A lone cysteine sits near a cluster of glutamates on a mostly helical face of chorismate mutase from an Alphaproteobacteria bacterium. That face is the target for a nanobody, modified here one pair of substitutions at a time. All the structures are computational predictions and all the outcomes are calculated from their interfaces, so nothing is measured.

Target sequence: MKILAPYRKRIDTLDREIIDLLRKRYDIIDEVSAIKEKENIAPVLQDRVDEVRENAANYAHDLGLDSDFIRSLWAQIIAHSCETEENFIQKARK

Starting nanobody: QVQLQESGGGLVQAGGSLRLSCAASGRTSSIKYMGWFRQAPGKEREFVAAINWKDGSTKYVDSVKGRFTISRDNSKNTVYLEMNSLKPEDTAVYYCGAITFDIKDVSKLYLYVYWGQGTQVTVSS

Structure prediction before any mutation:
């Protein structure tokens, strides 16, 4: 549909930027995994997991976004991060 | 947001039974899975059982298989944990939690984003 084409292009640009930021976030998780392994720190720190998730939901609220939607989205991002750290550290300690 | 409220805890003798309930309210359409965890004094919260909200499939920790049953009443937005053949080792605070996204392994604590306040289960010998 021609009338929507410029809006679809703008969304496509933003989606790429969001994915680029996710890449950067997971690069930090990779670095943190190595530090946790070296320093004998647990791969998942539940207090920090809860803090990050709720901070994202609260910030979403401040921006007028659906905070429950963002809470769920961030829970998925964090779950992937936690799985990555667990796999890295468990394999390194075997 | 989703609110969860547990009930049904109490004191019971070894070999006895209890049925825990967890009532969900609020934006319950976002729920994909419900689960039970438990926490004994001085220990971390550990997975007990979970149920897929849509298809009713279940997962249990090995130590409760054959003794505990998780179930769901769709009309009441409630999950149950039927606990039979209780042992002193089952003594803990039992927490109900919810996952709001699709995932294959539902046993990890960090997946659950809404929690109830917990209900105490004490099994005396």
């Amino acid at each position: 549909m021609k009338i929507l084409a410029p809006y679809r292009k703008r969304i496509d640009t933003l989606d790429r930027e969001i994915i680029d930021l996710l890449r950067k976030r997971y690069d930090i998780i990779d670095e943190v995994s190595a530090i946790k392994e070296k320093e004998n720190i647990a791969p998942v720190l539940q207090d920090r997991v809860d803090e990050v998730r709720e901070n994202a939901a609260n910030y979403a609220h401040d921006l007028g976004l659906d905070s429950d939607f963002i809470r769920s989205l961030w829970a998925q991002i964090i779950a992937h991060s936690c799985e990555t750290e667990e796999n890295f550290i468990q394999k390194a300690r075997k | 947001q989703v609110q969860l409220q547990e009930s049904g805890g109490g004191l019971v003798q070894a070999g006895g039974s209890l049925r825990l309930s967890c009532a969900a309210s609020g934006r319950t359409s976002s729920i994909k899975y419900m689960g039970w965890f438990r926490q004994a004094p001085g220990k971390e919260r550990e997975f007990v059982a979970a149920i897929n909200w849509k298809d009713g499939s279940t997962k249990y920790v090995d130590s409760v298989k054959g003794r505990f049953t998780i179930s769901r009443d769709n009309s009441k937005n409630t999950v149950y944990l039927e606990m039979n053949s209780l042992k002193p080792e089952d003594t803990a605070v039992y927490y109900c939690g919810a996952i709001t996204f699709d995932i294959k392994d539902v046993s990890k604590l960090y997946l659950y984003v809404y929690w109830g306040q917990g209900t105490q289960v004490t099994v005396s010998s």

Residues are numbered sequentially along each chain, without an antibody numbering scheme. The nanobody starts with its CDR3 loop lying across the site, from the target's Asp68 to Cys82 and Glu86, with extra contacts from CDR1 and the N terminus. Each mutant is built on the best design so far, the incumbent, and compared with it. Substituted residues always belong to the nanobody, and the partners they touch belong to the target.

We begin with Leu109Ile + Val113Phe. Leu109 rests against the target's Gln46, and Val113 against Arg53. The mutant ranks far lower, and the prediction cannot place it reliably on the target. Branching near the backbone at 109 or a bulky ring at 113 might disturb the loop's fit.

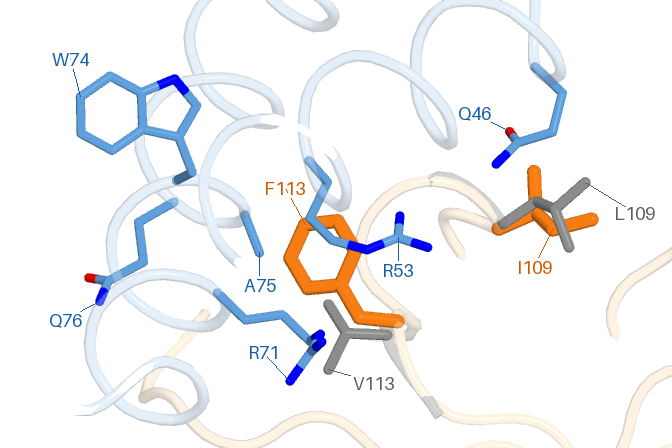
Val113Phe and Leu109Ile, laid onto the incumbent's pose near Gln46, Arg53 and Arg71, with old side chains gray, new ones orange and target residues blue. Each close-up shows one of several predicted models, with close polar atoms joined by dashes; only those that persist from model to model count as bonds in the text.

In Phe101Leu + Tyr114Phe, the original Phe101 lies on the target's Ala75 and Gln76, while Tyr114 hydrogen-bonds to Asp68 and leans on Arg71. Predicted binding is sharply reduced, with no trustworthy pose. A flat ring and a hydroxyl disappear together, so neither can be blamed alone.

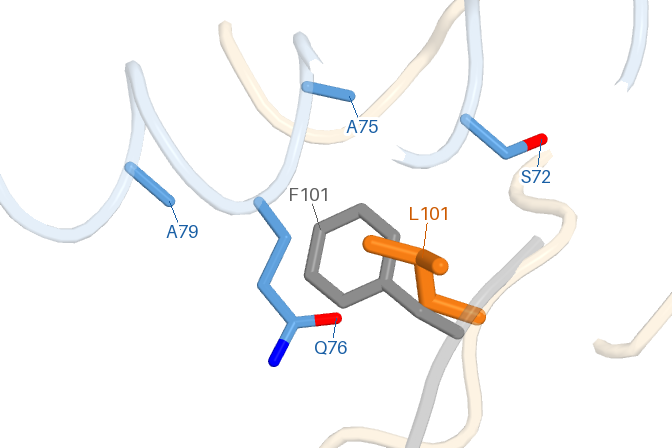
Phe101Leu beside the target's Ser72, Ala75, Gln76 and Ala79.

Leu111Phe + Tyr114Trp enlarges a leucine that only grazes the target's Ala79, along with the tyrosine at Asp68 and Arg71. This one ranks lower. Its placement is uncertain, though crowding by either larger ring is conceivable.

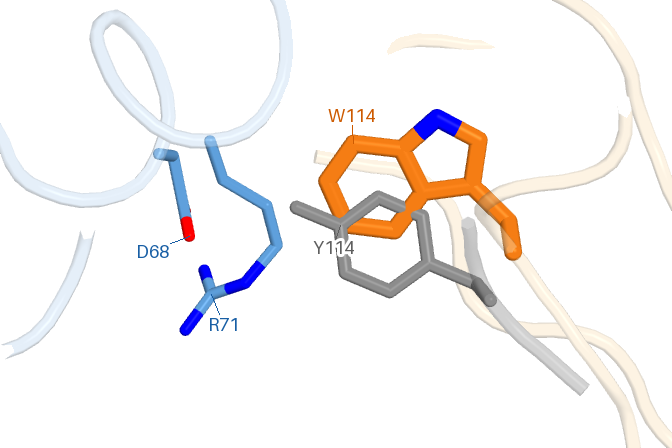
Tyr114Trp with the target's Asp68 and Arg71.

Lys108His + Tyr114Asn replaces the same tyrosine and a lysine that forms a salt bridge with the target's Glu86. A weaker binder is expected, and no clear pose emerges. Histidine is shorter than lysine and mostly neutral, while asparagine has no aromatic ring to lay against Arg71.

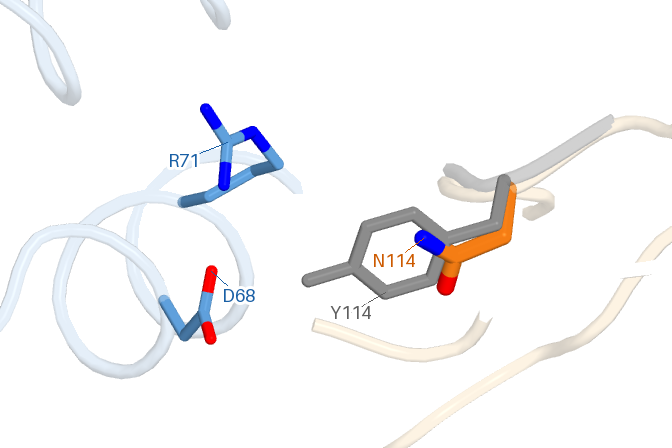
Tyr114Asn next to the target's Asp68 and Arg71.

Phe101Arg + Tyr114Phe alters the rings that sit on the target's Ala75 and Gln76 and on Asp68 and Arg71. It ranks far below the incumbent and has no dependable pose. A flexible, charged arginine may be a poor cover for an alanine, but the substitution at 114 clouds that reading.

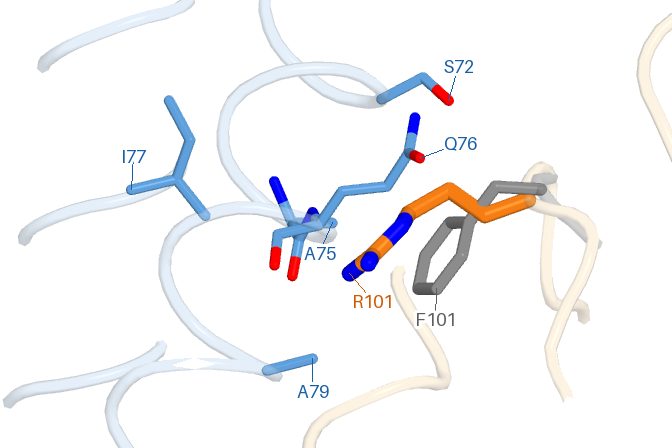
Phe101Arg, laid onto the incumbent's pose near the target's Ser72, Ala75, Gln76 and Ala79.

Leu109Tyr + Leu111Val changes the leucine on the target's Gln46 and the one that brushes Ala79. Predicted binding is greatly improved, and this mutant becomes the incumbent.

Tyr109 spreads across Gln46, Val49 and Asp50 and hydrogen-bonds to Asp50, while Val111 still hardly meets Ala79. Elsewhere, the nanobody's Arg45 gains a backbone hydrogen bond with Gln46, Tyr110 reaches Val49, and Val113 trades its packing on Arg53 for a backbone hydrogen bond. Tyrosine plausibly suits this mixed patch by pairing a broad ring with a donor for the aspartate, although the smaller Val111 could also help the loop settle.

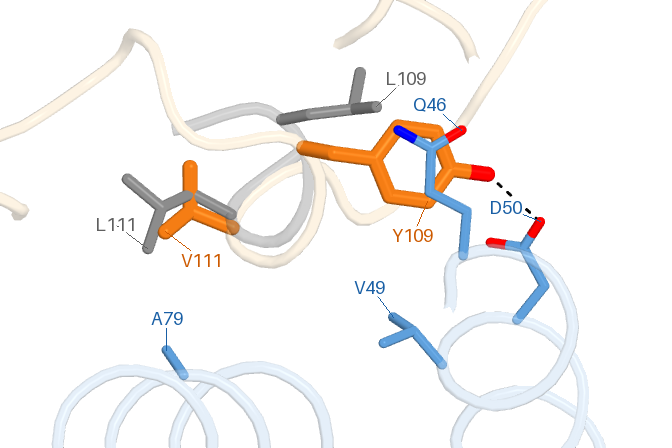
Leu109Tyr and Leu111Val with the target's Gln46, Val49, Asp50 and Ala79.

Lys108Phe + Tyr110Phe involves both partners of the target's Glu86. Lys108 supplies the salt bridge, and Tyr110 supplies a hydrogen bond while packing among Val44, Val49, Ala79, Cys82 and Glu86. The mutant is expected to be a much weaker binder, and its position is unresolved. Neither phenylalanine can donate a hydrogen bond, which may leave the glutamate poorly satisfied.

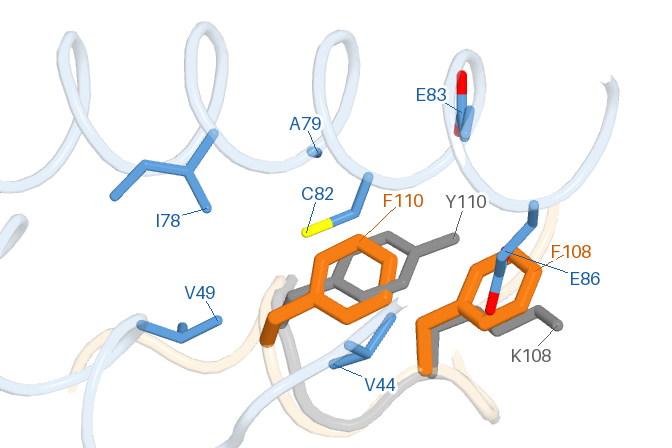
Tyr110Phe and Lys108Phe, laid onto the incumbent's pose near the target's Val44, Val49, Cys82 and Glu86.

With Tyr112Met + Tyr114Phe, one tyrosine being replaced only skims the target's Arg53, and the other engages Asp68 and Arg71. The ranking falls steeply, with no reliable pose. The faint contact at 112 offers little explanation, though that ring might support the loop's own shape.

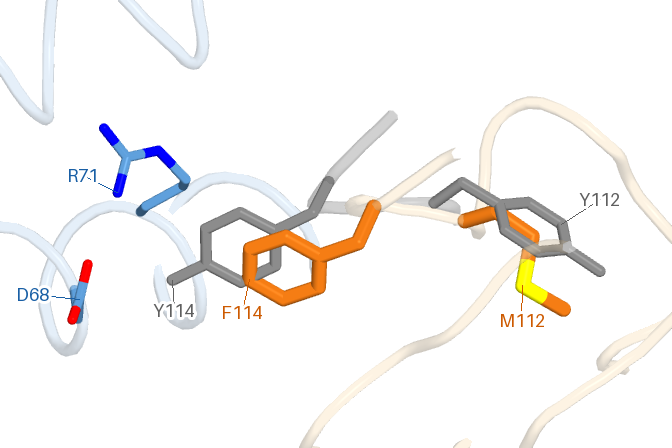
Tyr114Phe and Tyr112Met, shown with the target's Asp68 and Arg71.

Arg27His + Tyr110Lys changes a CDR1 arginine that forms salt bridges with the target's Asp66 and Asp68, plus the tyrosine beside Cys82. Predicted binding is heavily reduced and the docking is uncertain. Lysine could in principle pair with Glu86, but its thin chain seems ill suited to the nonpolar surface that the ring covers.

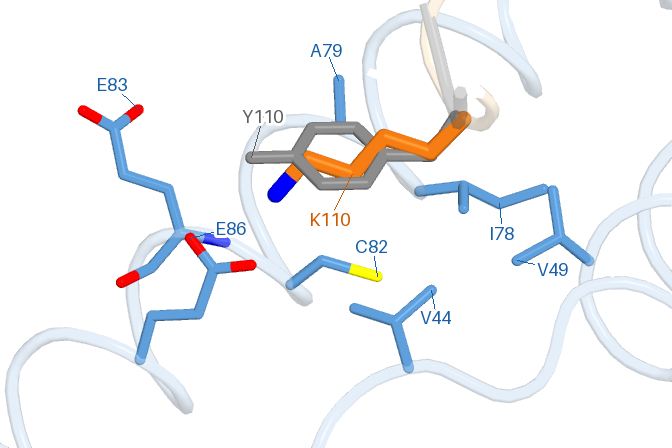
Tyr110Lys among the target's Val44, Val49, Ala79, Cys82 and Glu86.

Tyr109Asn + Val113Ala shortens two side chains. Tyr109 spans the target's Gln46, Val49 and Asp50, and Val113 touches Arg71 while its backbone bonds to Arg53. The result ranks much lower, without a credible pose. Asparagine may be too short to cover the tyrosine's patch, but the two effects cannot be separated here.

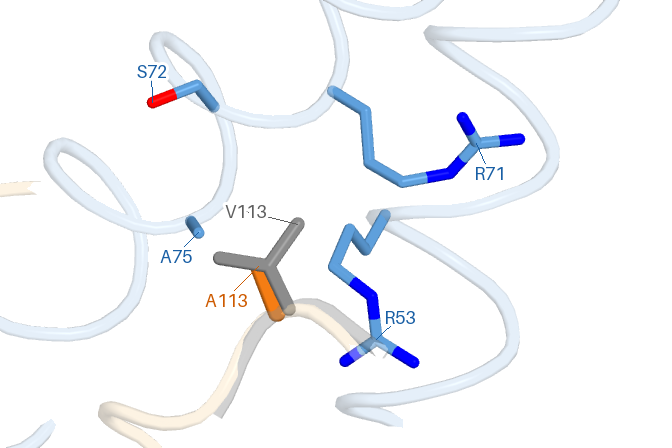
Val113Ala near the target's Arg53, Arg71, Ser72 and Ala75.

Arg27Phe + Phe101Leu replaces the arginine at the target's Asp66 and Asp68 and the ring over Ala75 and Gln76. The prediction is for a far weaker binder that cannot be placed with confidence. Leucine at 101 has now fared badly with different partners, which suggests that the ring matters.

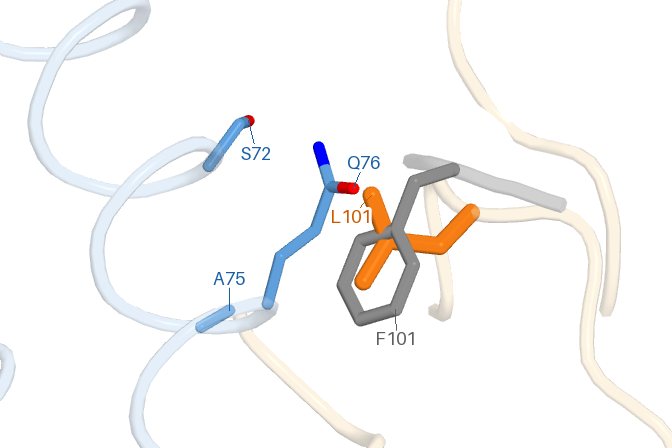
Phe101Leu alongside the target's Ser72, Ala75 and Gln76.

In Lys108Tyr + Tyr109Trp, the outgoing residues provide the salt bridge to the target's Glu86 and the contacts with Gln46, Val49 and Asp50. This pair ranks far lower and yields no settled pose. The charge at 108 is gone, and tryptophan's donor may be badly positioned for Asp50.

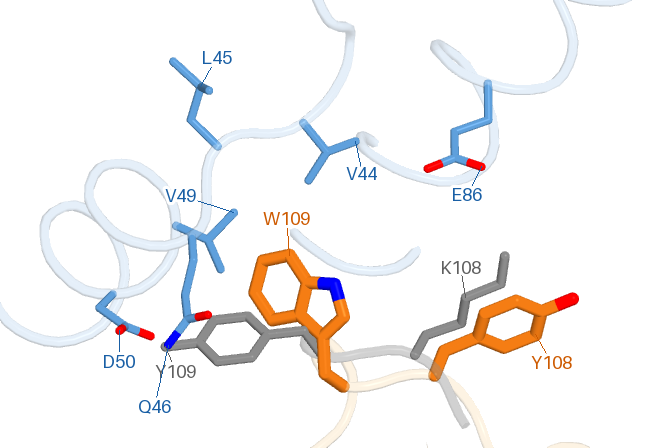
Tyr109Trp and Lys108Tyr with the target's Gln46, Val49, Asp50 and Glu86.

Thr100Met + Tyr114Phe changes the residues that hydrogen-bond to the target's Ser72 and Asp68, respectively. Predicted binding is reduced. Met100 only brushes Ser72, while Phe114 packs against Asp68 and Arg71. The nanobody's Val113 picks up Ser72, but its Arg27 loses the bridge to Asp68. With the ring at 114 still seated, the lost threonine bond is a plausible cause.

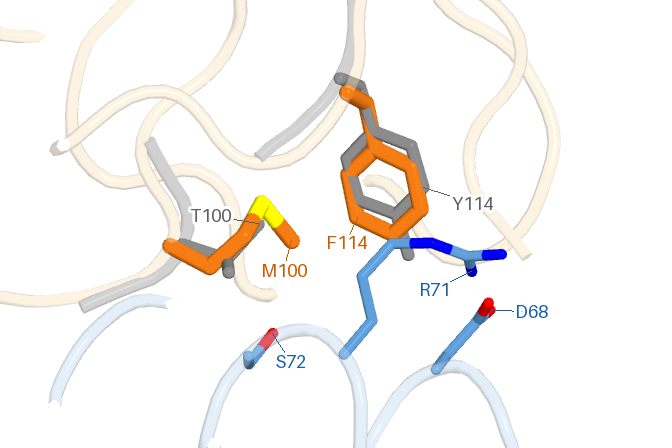
Tyr114Phe and Thr100Met near the target's Asp68, Arg71 and Ser72.

Val113Ala + Tyr114Phe trims neighbors that both touch the target's Arg71, with Val113 also bonding to Arg53 and Tyr114 to Asp68. The mutant ranks higher and takes over as the incumbent.

Ala113 lets go of Arg71 but keeps the Arg53 bond, which needs only its backbone. Phe114 packs on Asp68 and Arg71. At the nanobody's N terminus, Gln1 now packs on Asp68 and the backbone of Val2 hydrogen-bonds to it, perhaps making up for the missing hydroxyl. Both substitutions appeared earlier in losing mutants, so either their partners caused those losses or these two work best together.

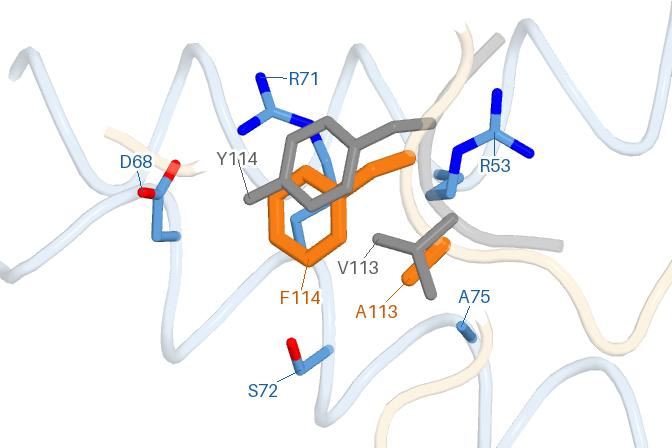
Val113Ala and Tyr114Phe with the target's Arg53, Asp68 and Arg71.

Thr100Asn + Tyr112Gln puts amides in place of the threonine bonded to the target's Ser72 and the tyrosine at the edge of Arg53. A much weaker binder is predicted, with no convincing pose. Asparagine may not reproduce threonine's bonding geometry, or the loop may again miss the ring at 112.

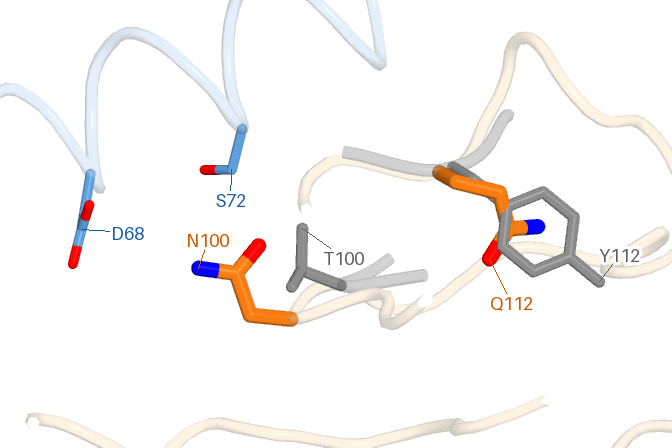
Thr100Asn and Tyr112Gln, shown with the target's Asp68 and Ser72.

In Thr100Arg + Tyr109Phe, the original side chains hydrogen-bond to the target's Ser72 and Asp50, respectively. The mutant ranks far lower. Arg100 makes only glancing contact with Asp68, Phe69 and Ser72, and Phe109 packs on Val44, Gln46 and Val49 but leaves Asp50. The nanobody's Ala113 gains Arg71, while its Glu44 loses Gln46 and its Tyr110 loses Val49. Nonpolar packing apparently does not make up for the missing hydrogen bonds.

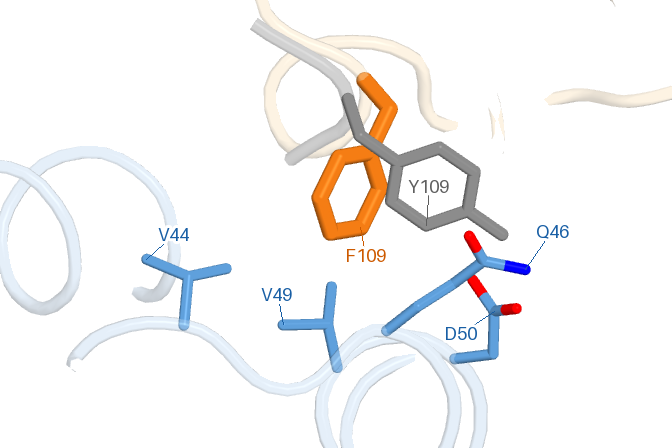
Tyr109Phe beside the target's Val44, Gln46, Val49 and Asp50.

Lys108Arg + Tyr109Gly changes the partner of the target's Glu86 and the ring across Gln46, Val49 and Asp50. Predicted binding is greatly reduced. Arg108 preserves the salt bridge, but Gly109 scarcely reaches Gln46. The nanobody's Glu44 and Arg45 also lose their hold on Gln46, although Arg45 finds a salt bridge to Asp50. Removing the tyrosine is the likelier cause, since it strips away packing and may loosen the loop.

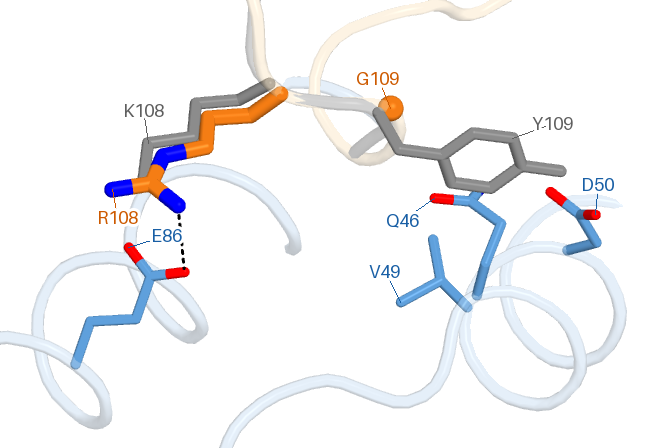
Tyr109Gly and Lys108Arg with the target's Gln46, Val49, Asp50 and Glu86.

Arg27Asn + Ile103Thr replaces the CDR1 arginine, by now bridging only to the target's Asp66, and an isoleucine with no lasting target contact. This mutant is expected to be a stronger binder, and it becomes the incumbent. Neither new residue touches the target consistently, and the nanobody's Gln1 loses a backbone hydrogen bond to Asp68. The contacts do not explain the gain, but the arginine's salt bridge appears dispensable in this setting.

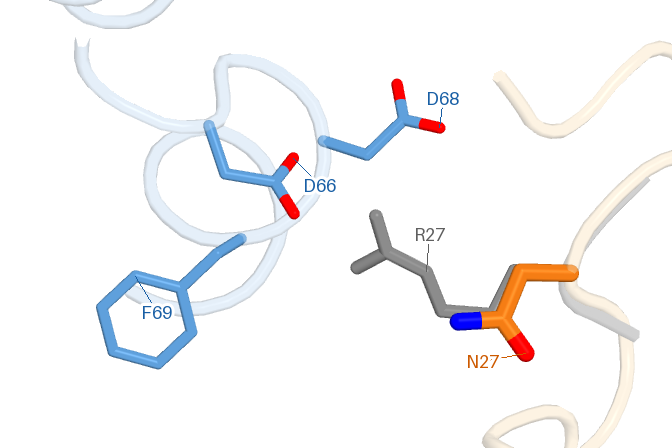
Arg27Asn near the target's Asp66, Asp68 and Phe69.

Phe101Asn + Tyr110Val swaps out two aromatic residues. Phe101 covers the target's Ala75, Gln76 and Ala79, while Tyr110 packs on Val44, Val49, Ala79, Cys82, Glu83 and Glu86 and hydrogen-bonds to Glu86. The mutant ranks far lower. Asn101 retains only Gln76, and Val110 only Val49 and Ala79. The nanobody's Gln1 regains its Asp68 bond and Ala113 touches Arg71, but these seem small compensation for so much uncovered surface.

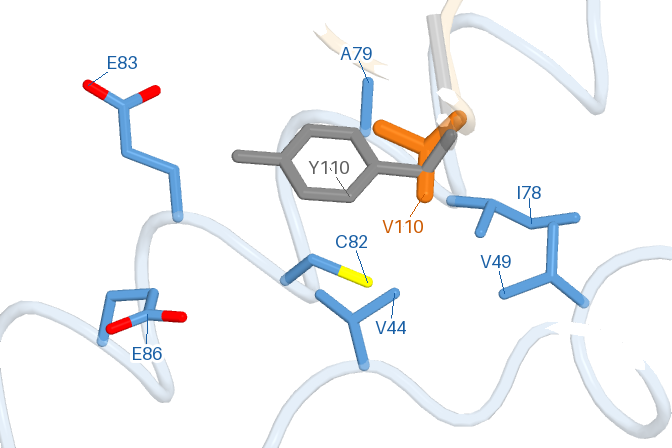
Tyr110Val among the target's Val44, Val49, Ala79, Cys82, Glu83 and Glu86.

The best design overall carries Arg27Asn + Ile103Thr + Leu109Tyr + Leu111Val + Val113Ala + Tyr114Phe. It ranks far above the starting nanobody, and its interface is predicted with confidence.

Final nanobody: QVQLQESGGGLVQAGGSLRLSCAASGNTSSIKYMGWFRQAPGKEREFVAAINWKDGSTKYVDSVKGRFTISRDNSKNTVYLEMNSLKPEDTAVYYCGAITFDTKDVSKYYVYAFWGQGTQVTVSS

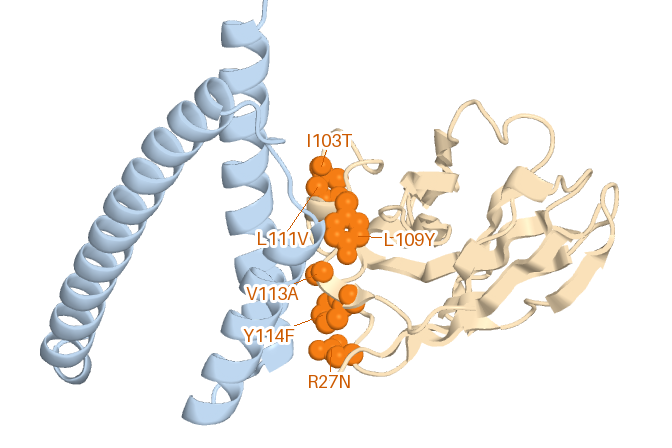
The whole final complex, with the target pale blue, the nanobody pale orange and the side chains that differ from the start as orange spheres.

Against this target, the predictions favor a CDR3 that lays aromatic rings over the site and sets hydrogen-bond donors beside its acidic residues. Tyrosine suits nanobody position 109, covering the target's Gln46 and Val49 while bonding to Asp50. Another at 110 covers the patch around Cys82 and bonds to Glu86, which also pairs with a positive side chain at 108. Phenylalanine at 101 lies over Ala75, Gln76 and Ala79, and a compact threonine at 100 bonds to Ser72.

Position 113 can be small because its backbone holds the target's Arg53, and alongside that alanine, phenylalanine at 114 suffices for Asp68 and Arg71. The nanobody's N terminus and its framework residues Glu44 and Arg45 add support at Asp68 and Gln46, respectively.

Because every substitution came with a partner, the cautions are inferences. The predictions argue against shrinking the rings at 101, 109 and 110, dropping the hydroxyls at 109 and 110 or the charge at 108, enlarging Thr100, or replacing Tyr112 merely because it hardly touches the target.